Shaping a nanobody against a DUF5753 domain

A methionine lies on an exposed strand of the target, a DUF5753 domain-containing protein from Thermomonosporaceae. Leucine, proline and valine extend this oily surface, and a glutamate-rich helix runs alongside. All structures and binding changes here are computed predictions, not measurements.

Target: MPLGAEECLSELAFELESKGWMTLPQFDTSPKFLRVIDVRVPRIGQSVMLVAAPKVPSAEQVPWYKSATGVLFGPCTAPAKAAEAVHHLLAPWVSSALQARRDTHEPFQ

Starting nanobody: QVQLQESGGGLVQPGGSLRLSCTASESIDSFHSMGWYRQISGKERELVARIYRIDDYTDYSDSVKGRFTITRDNTKNTVYLQMNSLKRGDTAVYYCNAQRLTRGGLEDIWGQGTQVTVSS

Predicted structure:
Amino acid sequence: MPLGAEECLSELAFELESKGWMTLPQFDTSPKFLRVIDVRVPRIGQSVMLVAAPKVPSAEQVPWYKSATGVLFGPCTAPAKAAEAVHHLLAPWVSSALQARRDTHEPFQ
Amino acid sequence: QVQLQESGGGLVQPGGSLRLSCTASESIDSFHSMGWYRQISGKERELVARIYRIDDYTDYSDSVKGRFTITRDNTKNTVYLQMNSLKRGDTAVYYCNAQRLTRGGLEDIWGQGTQVTVSS
């Protein structure tokens, strides 16, 4: 493979961190993965790994980014678009978690 | 060429404390994270604790949670591991690690290791 798993996940990490996400590379495991969190609510996050391309004619035949739960984020040759997809998945969960913290901490502020 | 220099290892009784230090030859703000690994005799090297540049977020192995604390001091280019309530099972060579995240991958930088021995 011209790009290995660490290279693909590192490209994604750069794009995610530019959007304000924190990344936690777990490259000593099999499969290698990237944990993506917001430091304000670190329990909310996504683990991203690589899989073989979908078996459809329109899919670029390189490894693809995928969540641990099965969501595909796109080919590893497009890490910026994959980062947008990860952001769109996570941002509502983080927003909900931040609101829940505020409601339990400051009931009248 | 980045170098990591560990110090603070030694012999201690069970229940005792040690503080390990790891000083980098360049600014530690350049690393994505720094951490400590250990190698218990006859076993593979394992993560003990890691501190990340962003917001000093920390991660610990389950075996040391609540007993060990990792901190960093950017003005001294140093990461510390405070080890409290030491057990005989903590006996190992402790290695400082720094990780630089590049677009081509994760670069690991290792120290030479420092021995910690917990014995009565």

Numbering is sequential along each chain, not by an antibody scheme. At the start, the nanobody's CDR2 loop covers target Met22, Leu24 and Val39, His32 in its CDR1 hydrogen-bonds to the strand's backbone, and its CDR3 spans the helix and target Pro25. Each step mutates the working design, the best nanobody so far, and only improvements are kept.

How does I54Y/L106I affect predicted affinity? It is detrimental. Binder Ile54 rests on target Met22, and binder Leu106 on target Pro25 and Phe27. The variant cannot be placed reliably, so contacts cannot show whether the added ring or the shifted branch is responsible.

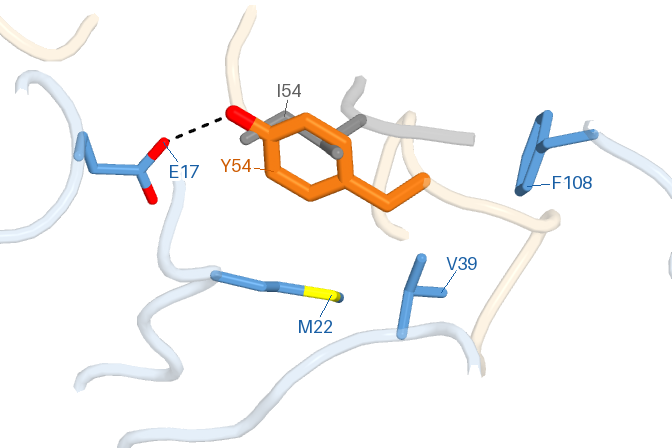
I54Y near target Glu17, Met22 and Val39, with the old side chain gray, the new one orange and target residues blue. Here and below, any dashes link polar atoms that lie close in one sampled model; the text follows the consensus of the predictions, so the two can differ.

Should I54V/G104D count as a predicted gain in binding? No, it is a large loss, and the placement is uncertain. Valine shortens the side chain meeting target Met22, while aspartate replaces a glycine that grazes target Glu7. Lost reach or charge repulsion could be the cause.

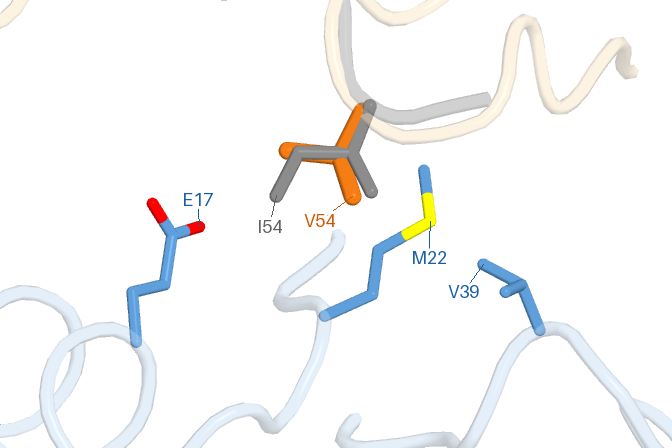
I54V near target Glu17, Met22 and Val39, with the variant laid onto the earlier design's pose.

Is D59E/D108N an upgrade? Yes, a predicted upgrade, and both mutations enter the working design. Binder Asp59 has no stable contact, whereas the longer glutamate reaches target Leu24 and hydrogen-bonds to target Gln26. Binder position 108 makes no lasting contact either way. Extra reach at 59 is the likelier explanation, though the pair is not separated.

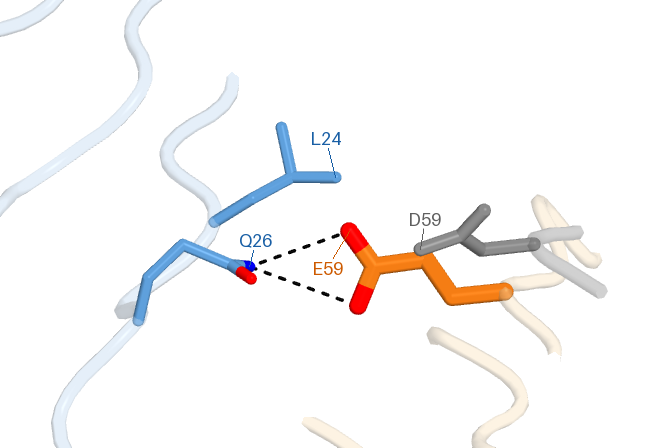
D59E beside target Leu24 and Gln26.

What does D55A do to modelled affinity? It enhances it, and the working design takes it on. Both aspartate and alanine lie against target Val39. The benefit probably comes from removing a charge, which is costly to shield from water beside an oily side chain.

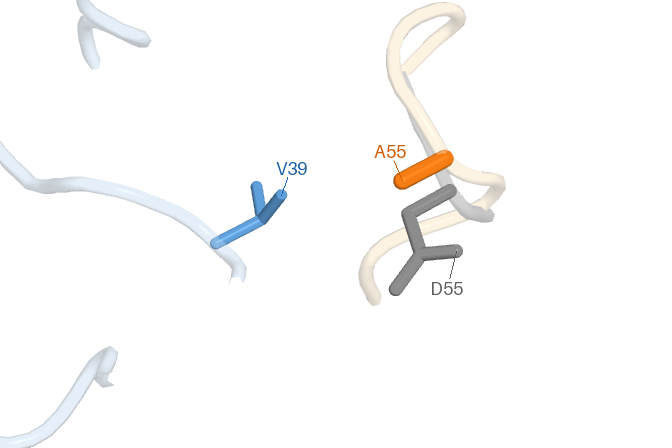
D55A beside target Val39.

Does E59W/L101K gain binding? No, it is predicted to lose a great deal. Binder Glu59 leans on target Leu24, and binder Leu101 on target Ser10 and Ala13. No dependable arrangement emerges, so crowding by tryptophan and burial of lysine's charge remain guesses.

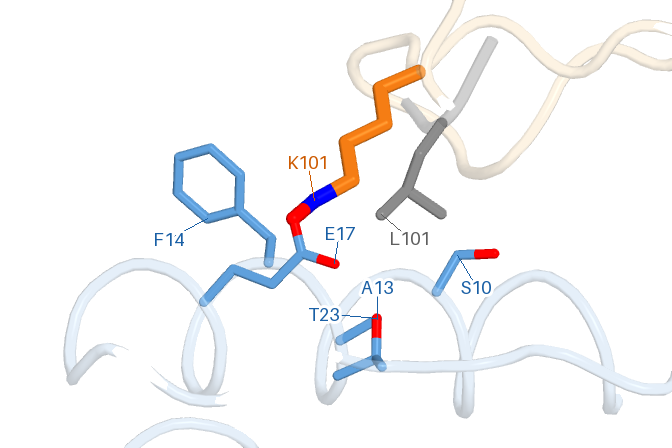
L101K near target Ser10, Ala13, Phe14, Glu17 and Thr23.

Does I54F improve the design? No, it is a predicted downgrade. The ring meets target Met22 just as isoleucine does. Binder His32 even adds a hydrogen bond to target Thr23, and binder Arg53 a salt bridge to target Glu17, so the contacts do not explain the decline.

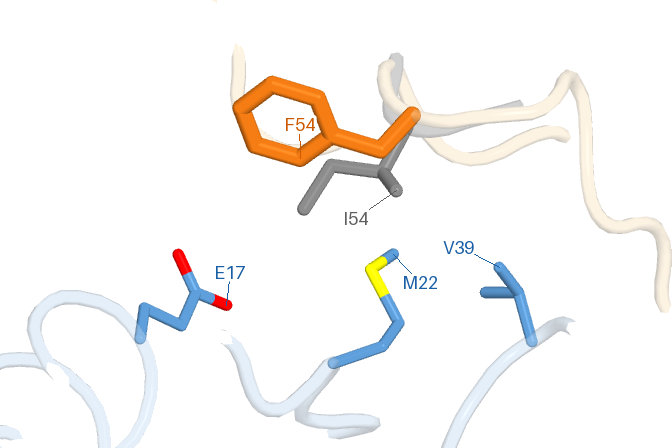
I54F near target Glu17, Met22 and Val39.

Is E59K/G105Q expected to be enhancing, neutral or detrimental? Strongly detrimental. Binder Lys59 hydrogen-bonds to target Gln26 but gives up target Leu24, while binder Gln105, like glycine, only skims the helix. Binder His32 also comes off target Pro25, and binder Tyr57 off target Met22. These losses may outweigh small gains elsewhere.

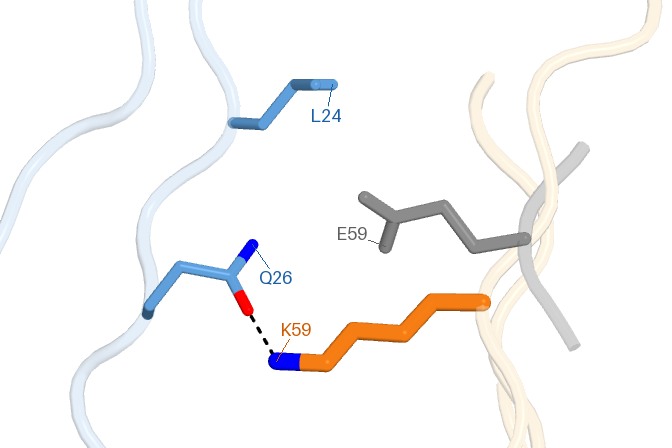
E59K beside target Leu24 and Gln26.

Is Y52F/G105A a gain-of-binding variant? No, it loses predicted binding. Phenylalanine keeps tyrosine's contacts with target Met22 and Leu24. Alanine brushes target Ser10, to which the backbone of binder Leu106 now hydrogen-bonds, and binder Arg103 slips off target Glu11. Either the missing hydroxyl or a shifted CDR3 could matter.

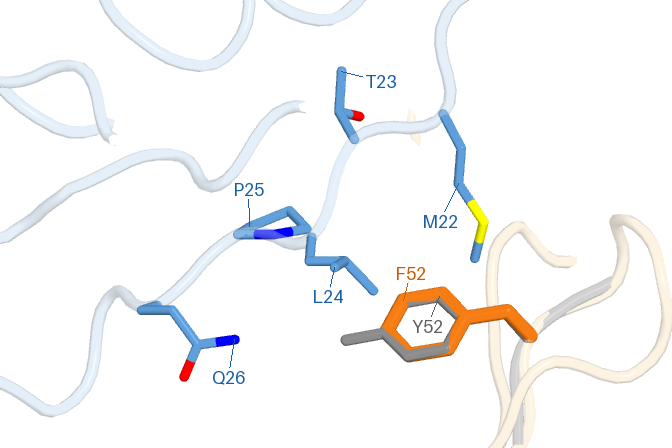
Y52F beside the target stretch from Met22 to Gln26.

Is S33A/E59D a move up? No, a predicted move down. Binder position 33 has no stable contact in either form. Asp59 hydrogen-bonds to target Gln26 but misses target Leu24. Despite new polar links elsewhere, binder Tyr52 and Tyr57 leave target Met22 and binder Ala55 leaves target Val39, suggesting that those links poorly replace hydrophobic contact.

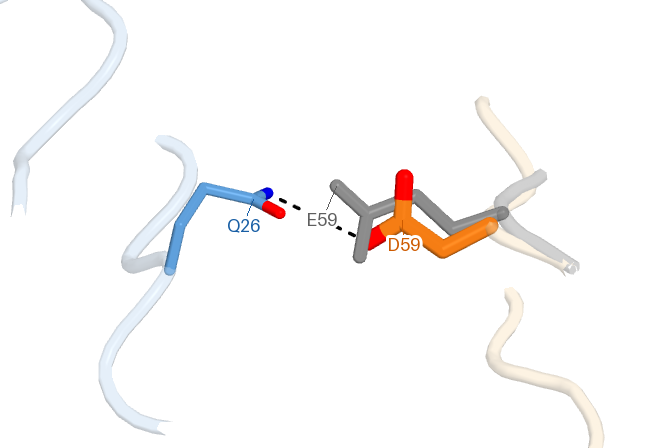
E59D beside target Gln26, with the old binder laid onto the new pose.

What effect does I54K/L101Y have on computed affinity? It enhances it, and both mutations join the working design. Binder Lys54 keeps isoleucine's contact with target Met22 and adds a hydrogen bond to the backbone of target Gly20. Binder Tyr101 retains leucine's contacts with target Ser10 and Ala13, extends to Phe14 and Pro25, and hydrogen-bonds to Thr23.

Each new side chain offers a nonpolar body and a polar tip, which plausibly compensates for binder His32 releasing target Glu17 and Pro25. Neither mutation can be credited alone.

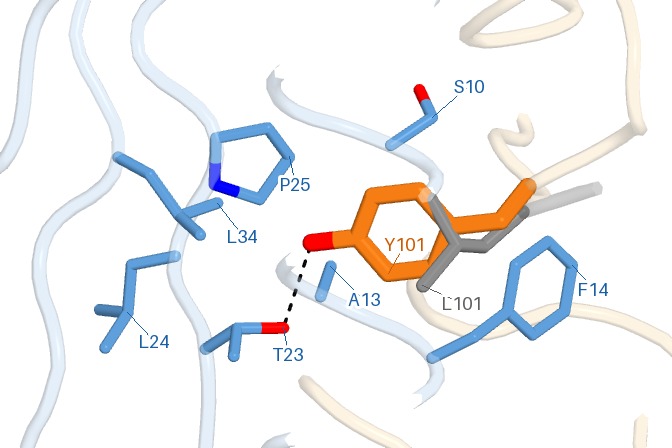
L101Y among target Ser10, Ala13, Phe14, Thr23, Leu24, Pro25 and Leu34.

Should Y101W/L106A be considered a gain? No, predicted binding falls sharply, and the model cannot settle on a complex. Tryptophan lacks the hydroxyl that binder Tyr101 offers target Thr23, and alanine removes most of the side chain covering target Pro25 and Phe27. Both changes could loosen CDR3.

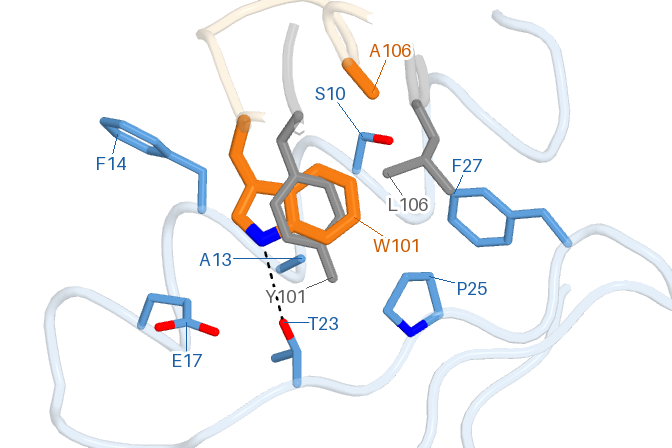
Y101W/L106A near target Ser10, Ala13, Phe14, Glu17, Thr23, Pro25 and Phe27.

Is Y52H/Y57S an upgrade? No, a large predicted downgrade. Binder His52 still meets target Met22 and Leu24. Binder Ser57, however, keeps only Met22, abandoning the tyrosine's contacts with target Ile37, Val39 and Pro42, and binder Glu59 leaves Leu24. The uncovered hydrophobic patch is the likeliest cause.

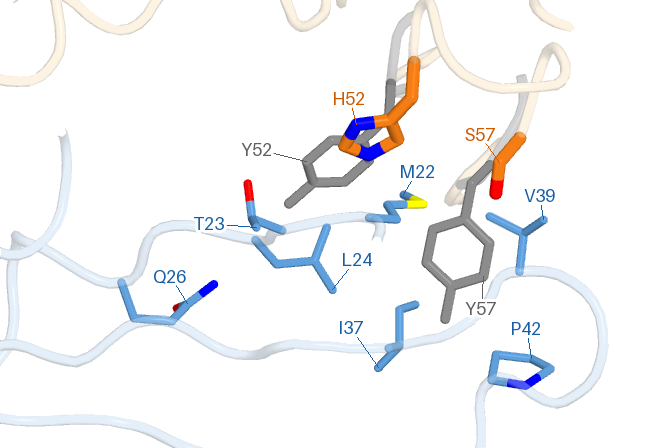
Y52H/Y57S near target Met22, Thr23, Leu24, Gln26, Ile37, Val39 and Pro42.

How does Y57N/L106M bear on predicted affinity? It is strongly detrimental, with no trustworthy placement. Asparagine is probably too small and polar for the patch beneath binder Tyr57, though swapping leucine for flexible methionine over target Pro25 and Phe27 may contribute.

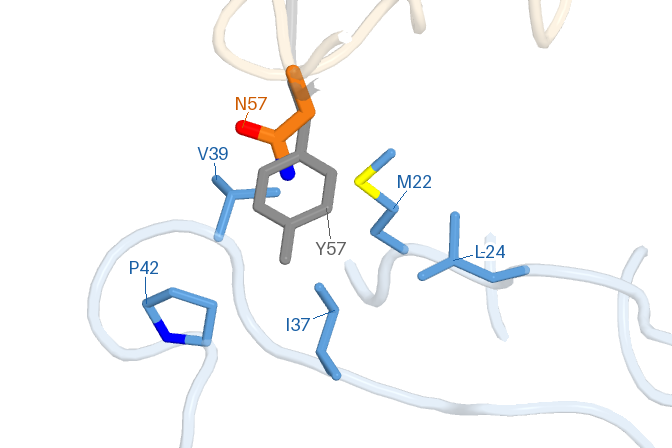
Y57N near target Met22, Leu24, Ile37, Val39 and Pro42.

Does E59I/G105Y gain binding? No, it loses binding in the model. Isoleucine only grazes target Leu24, suggesting that greasiness cannot replace glutamate's reach. Binder Tyr105, for all its size, merely skims the helix as glycine does. A new hydrogen bond from the backbone of binder Gly104 to target Glu11 does not rescue the variant.

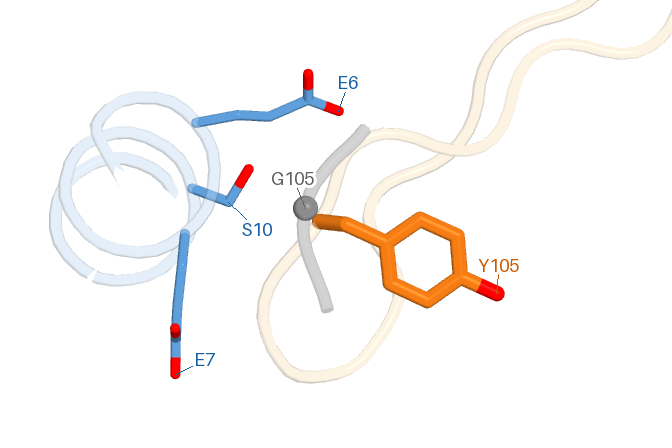
G105Y near target Glu6, Glu7 and Ser10.

Is T102S/G105I an improvement? No, a steep predicted downgrade. Serine loses threonine's faint contact with target Ser10 and Phe14, and isoleucine only brushes Ser10. The backbone hydrogen bond of binder Leu106 moves from target Glu6 to Ser10, hinting that the loop relies on glycine's compactness or flexibility.

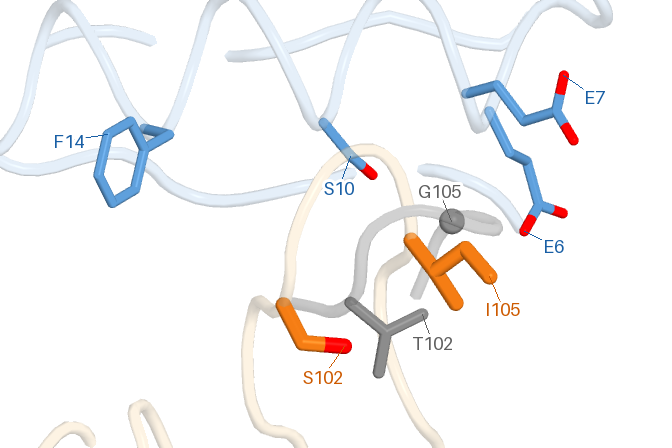
T102S/G105I near target Glu6, Glu7, Ser10 and Phe14.

Is Y52N/Y101W enhancing, neutral or detrimental? The prediction is strongly detrimental, and the binder's position is unresolved. Asparagine removes the ring lying on target Met22 and Leu24, while tryptophan may fit poorly where binder Tyr101 bridges helix and strand. Their separate costs are unknown.

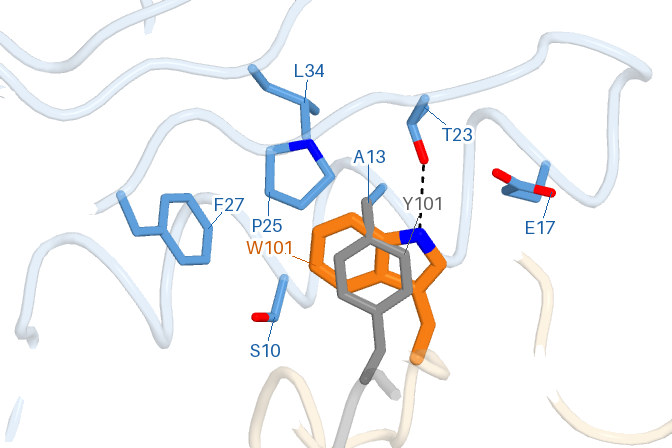
Y101W near target Ser10, Ala13, Glu17, Thr23, Pro25, Phe27 and Leu34.

Is H32Y/Y101A a gain-of-binding variant? No, it loses much predicted binding and yields no reliable complex. Binder His32 hydrogen-bonds to the backbone of target Thr23, which a longer tyrosine may be unable to do. Alanine would also vacate the space that binder Tyr101 fills.

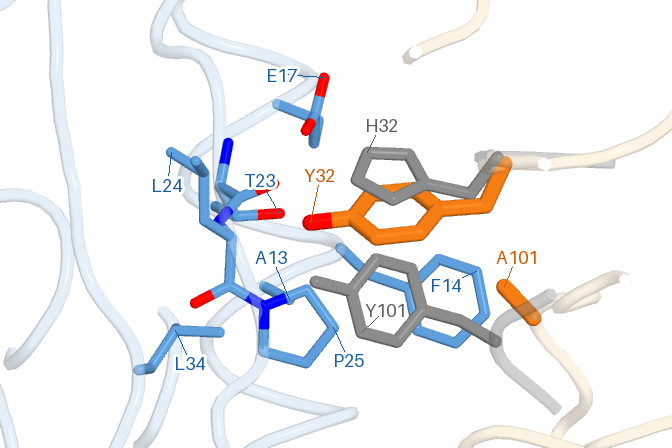
H32Y/Y101A near target Ala13, Phe14, Glu17, Thr23, Leu24, Pro25 and Leu34, with the variant laid onto the earlier design's pose.

The best design overall carries I54K/D55A/D59E/L101Y/D108N. Its interface is modelled with confidence, and its predicted binding is far better than that of the start.

Final nanobody: QVQLQESGGGLVQPGGSLRLSCTASESIDSFHSMGWYRQISGKERELVARIYRKADYTEYSDSVKGRFTITRDNTKNTVYLQMNSLKRGDTAVYYCNAQRYTRGGLENIWGQGTQVTVSS

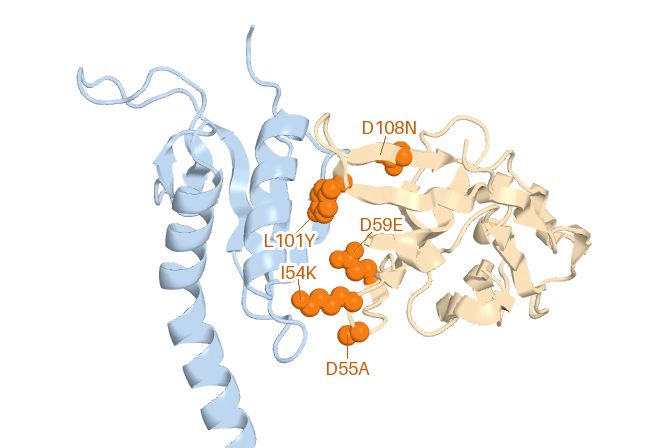
The whole final complex, with the target pale blue, the binder pale orange and side chains that differ from the start as orange spheres.

What does this target want from a binder? The predictions favor broad cover of its hydrophobic strands, with binder Tyr52 over target Met22 and Leu24, and binder Tyr57 over Met22, Ile37, Val39 and Pro42. Around them, they favor small, uncharged Ala55 against target Val39, Glu59 long enough to reach target Leu24, and Lys54 lying along Met22 to bond with the backbone of target Gly20.

On the helix side, they favor binder Tyr101 bridging helix and strand with a hydrogen bond to target Thr23, whose backbone binder His32 holds. Binder Leu106 covers target Pro25 and Phe27 while its backbone bonds to target Glu6.

They disfavor, in the binder, a charge like aspartate's at 55, aromatic rings at 54, small polar residues at 52 or 57, and replacing Gly105, Leu106 or Tyr101. Most of these lessons come from paired mutations, and only D55A and I54F are isolated. Extra polar contacts that come at the cost of hydrophobic cover are not predicted to pay.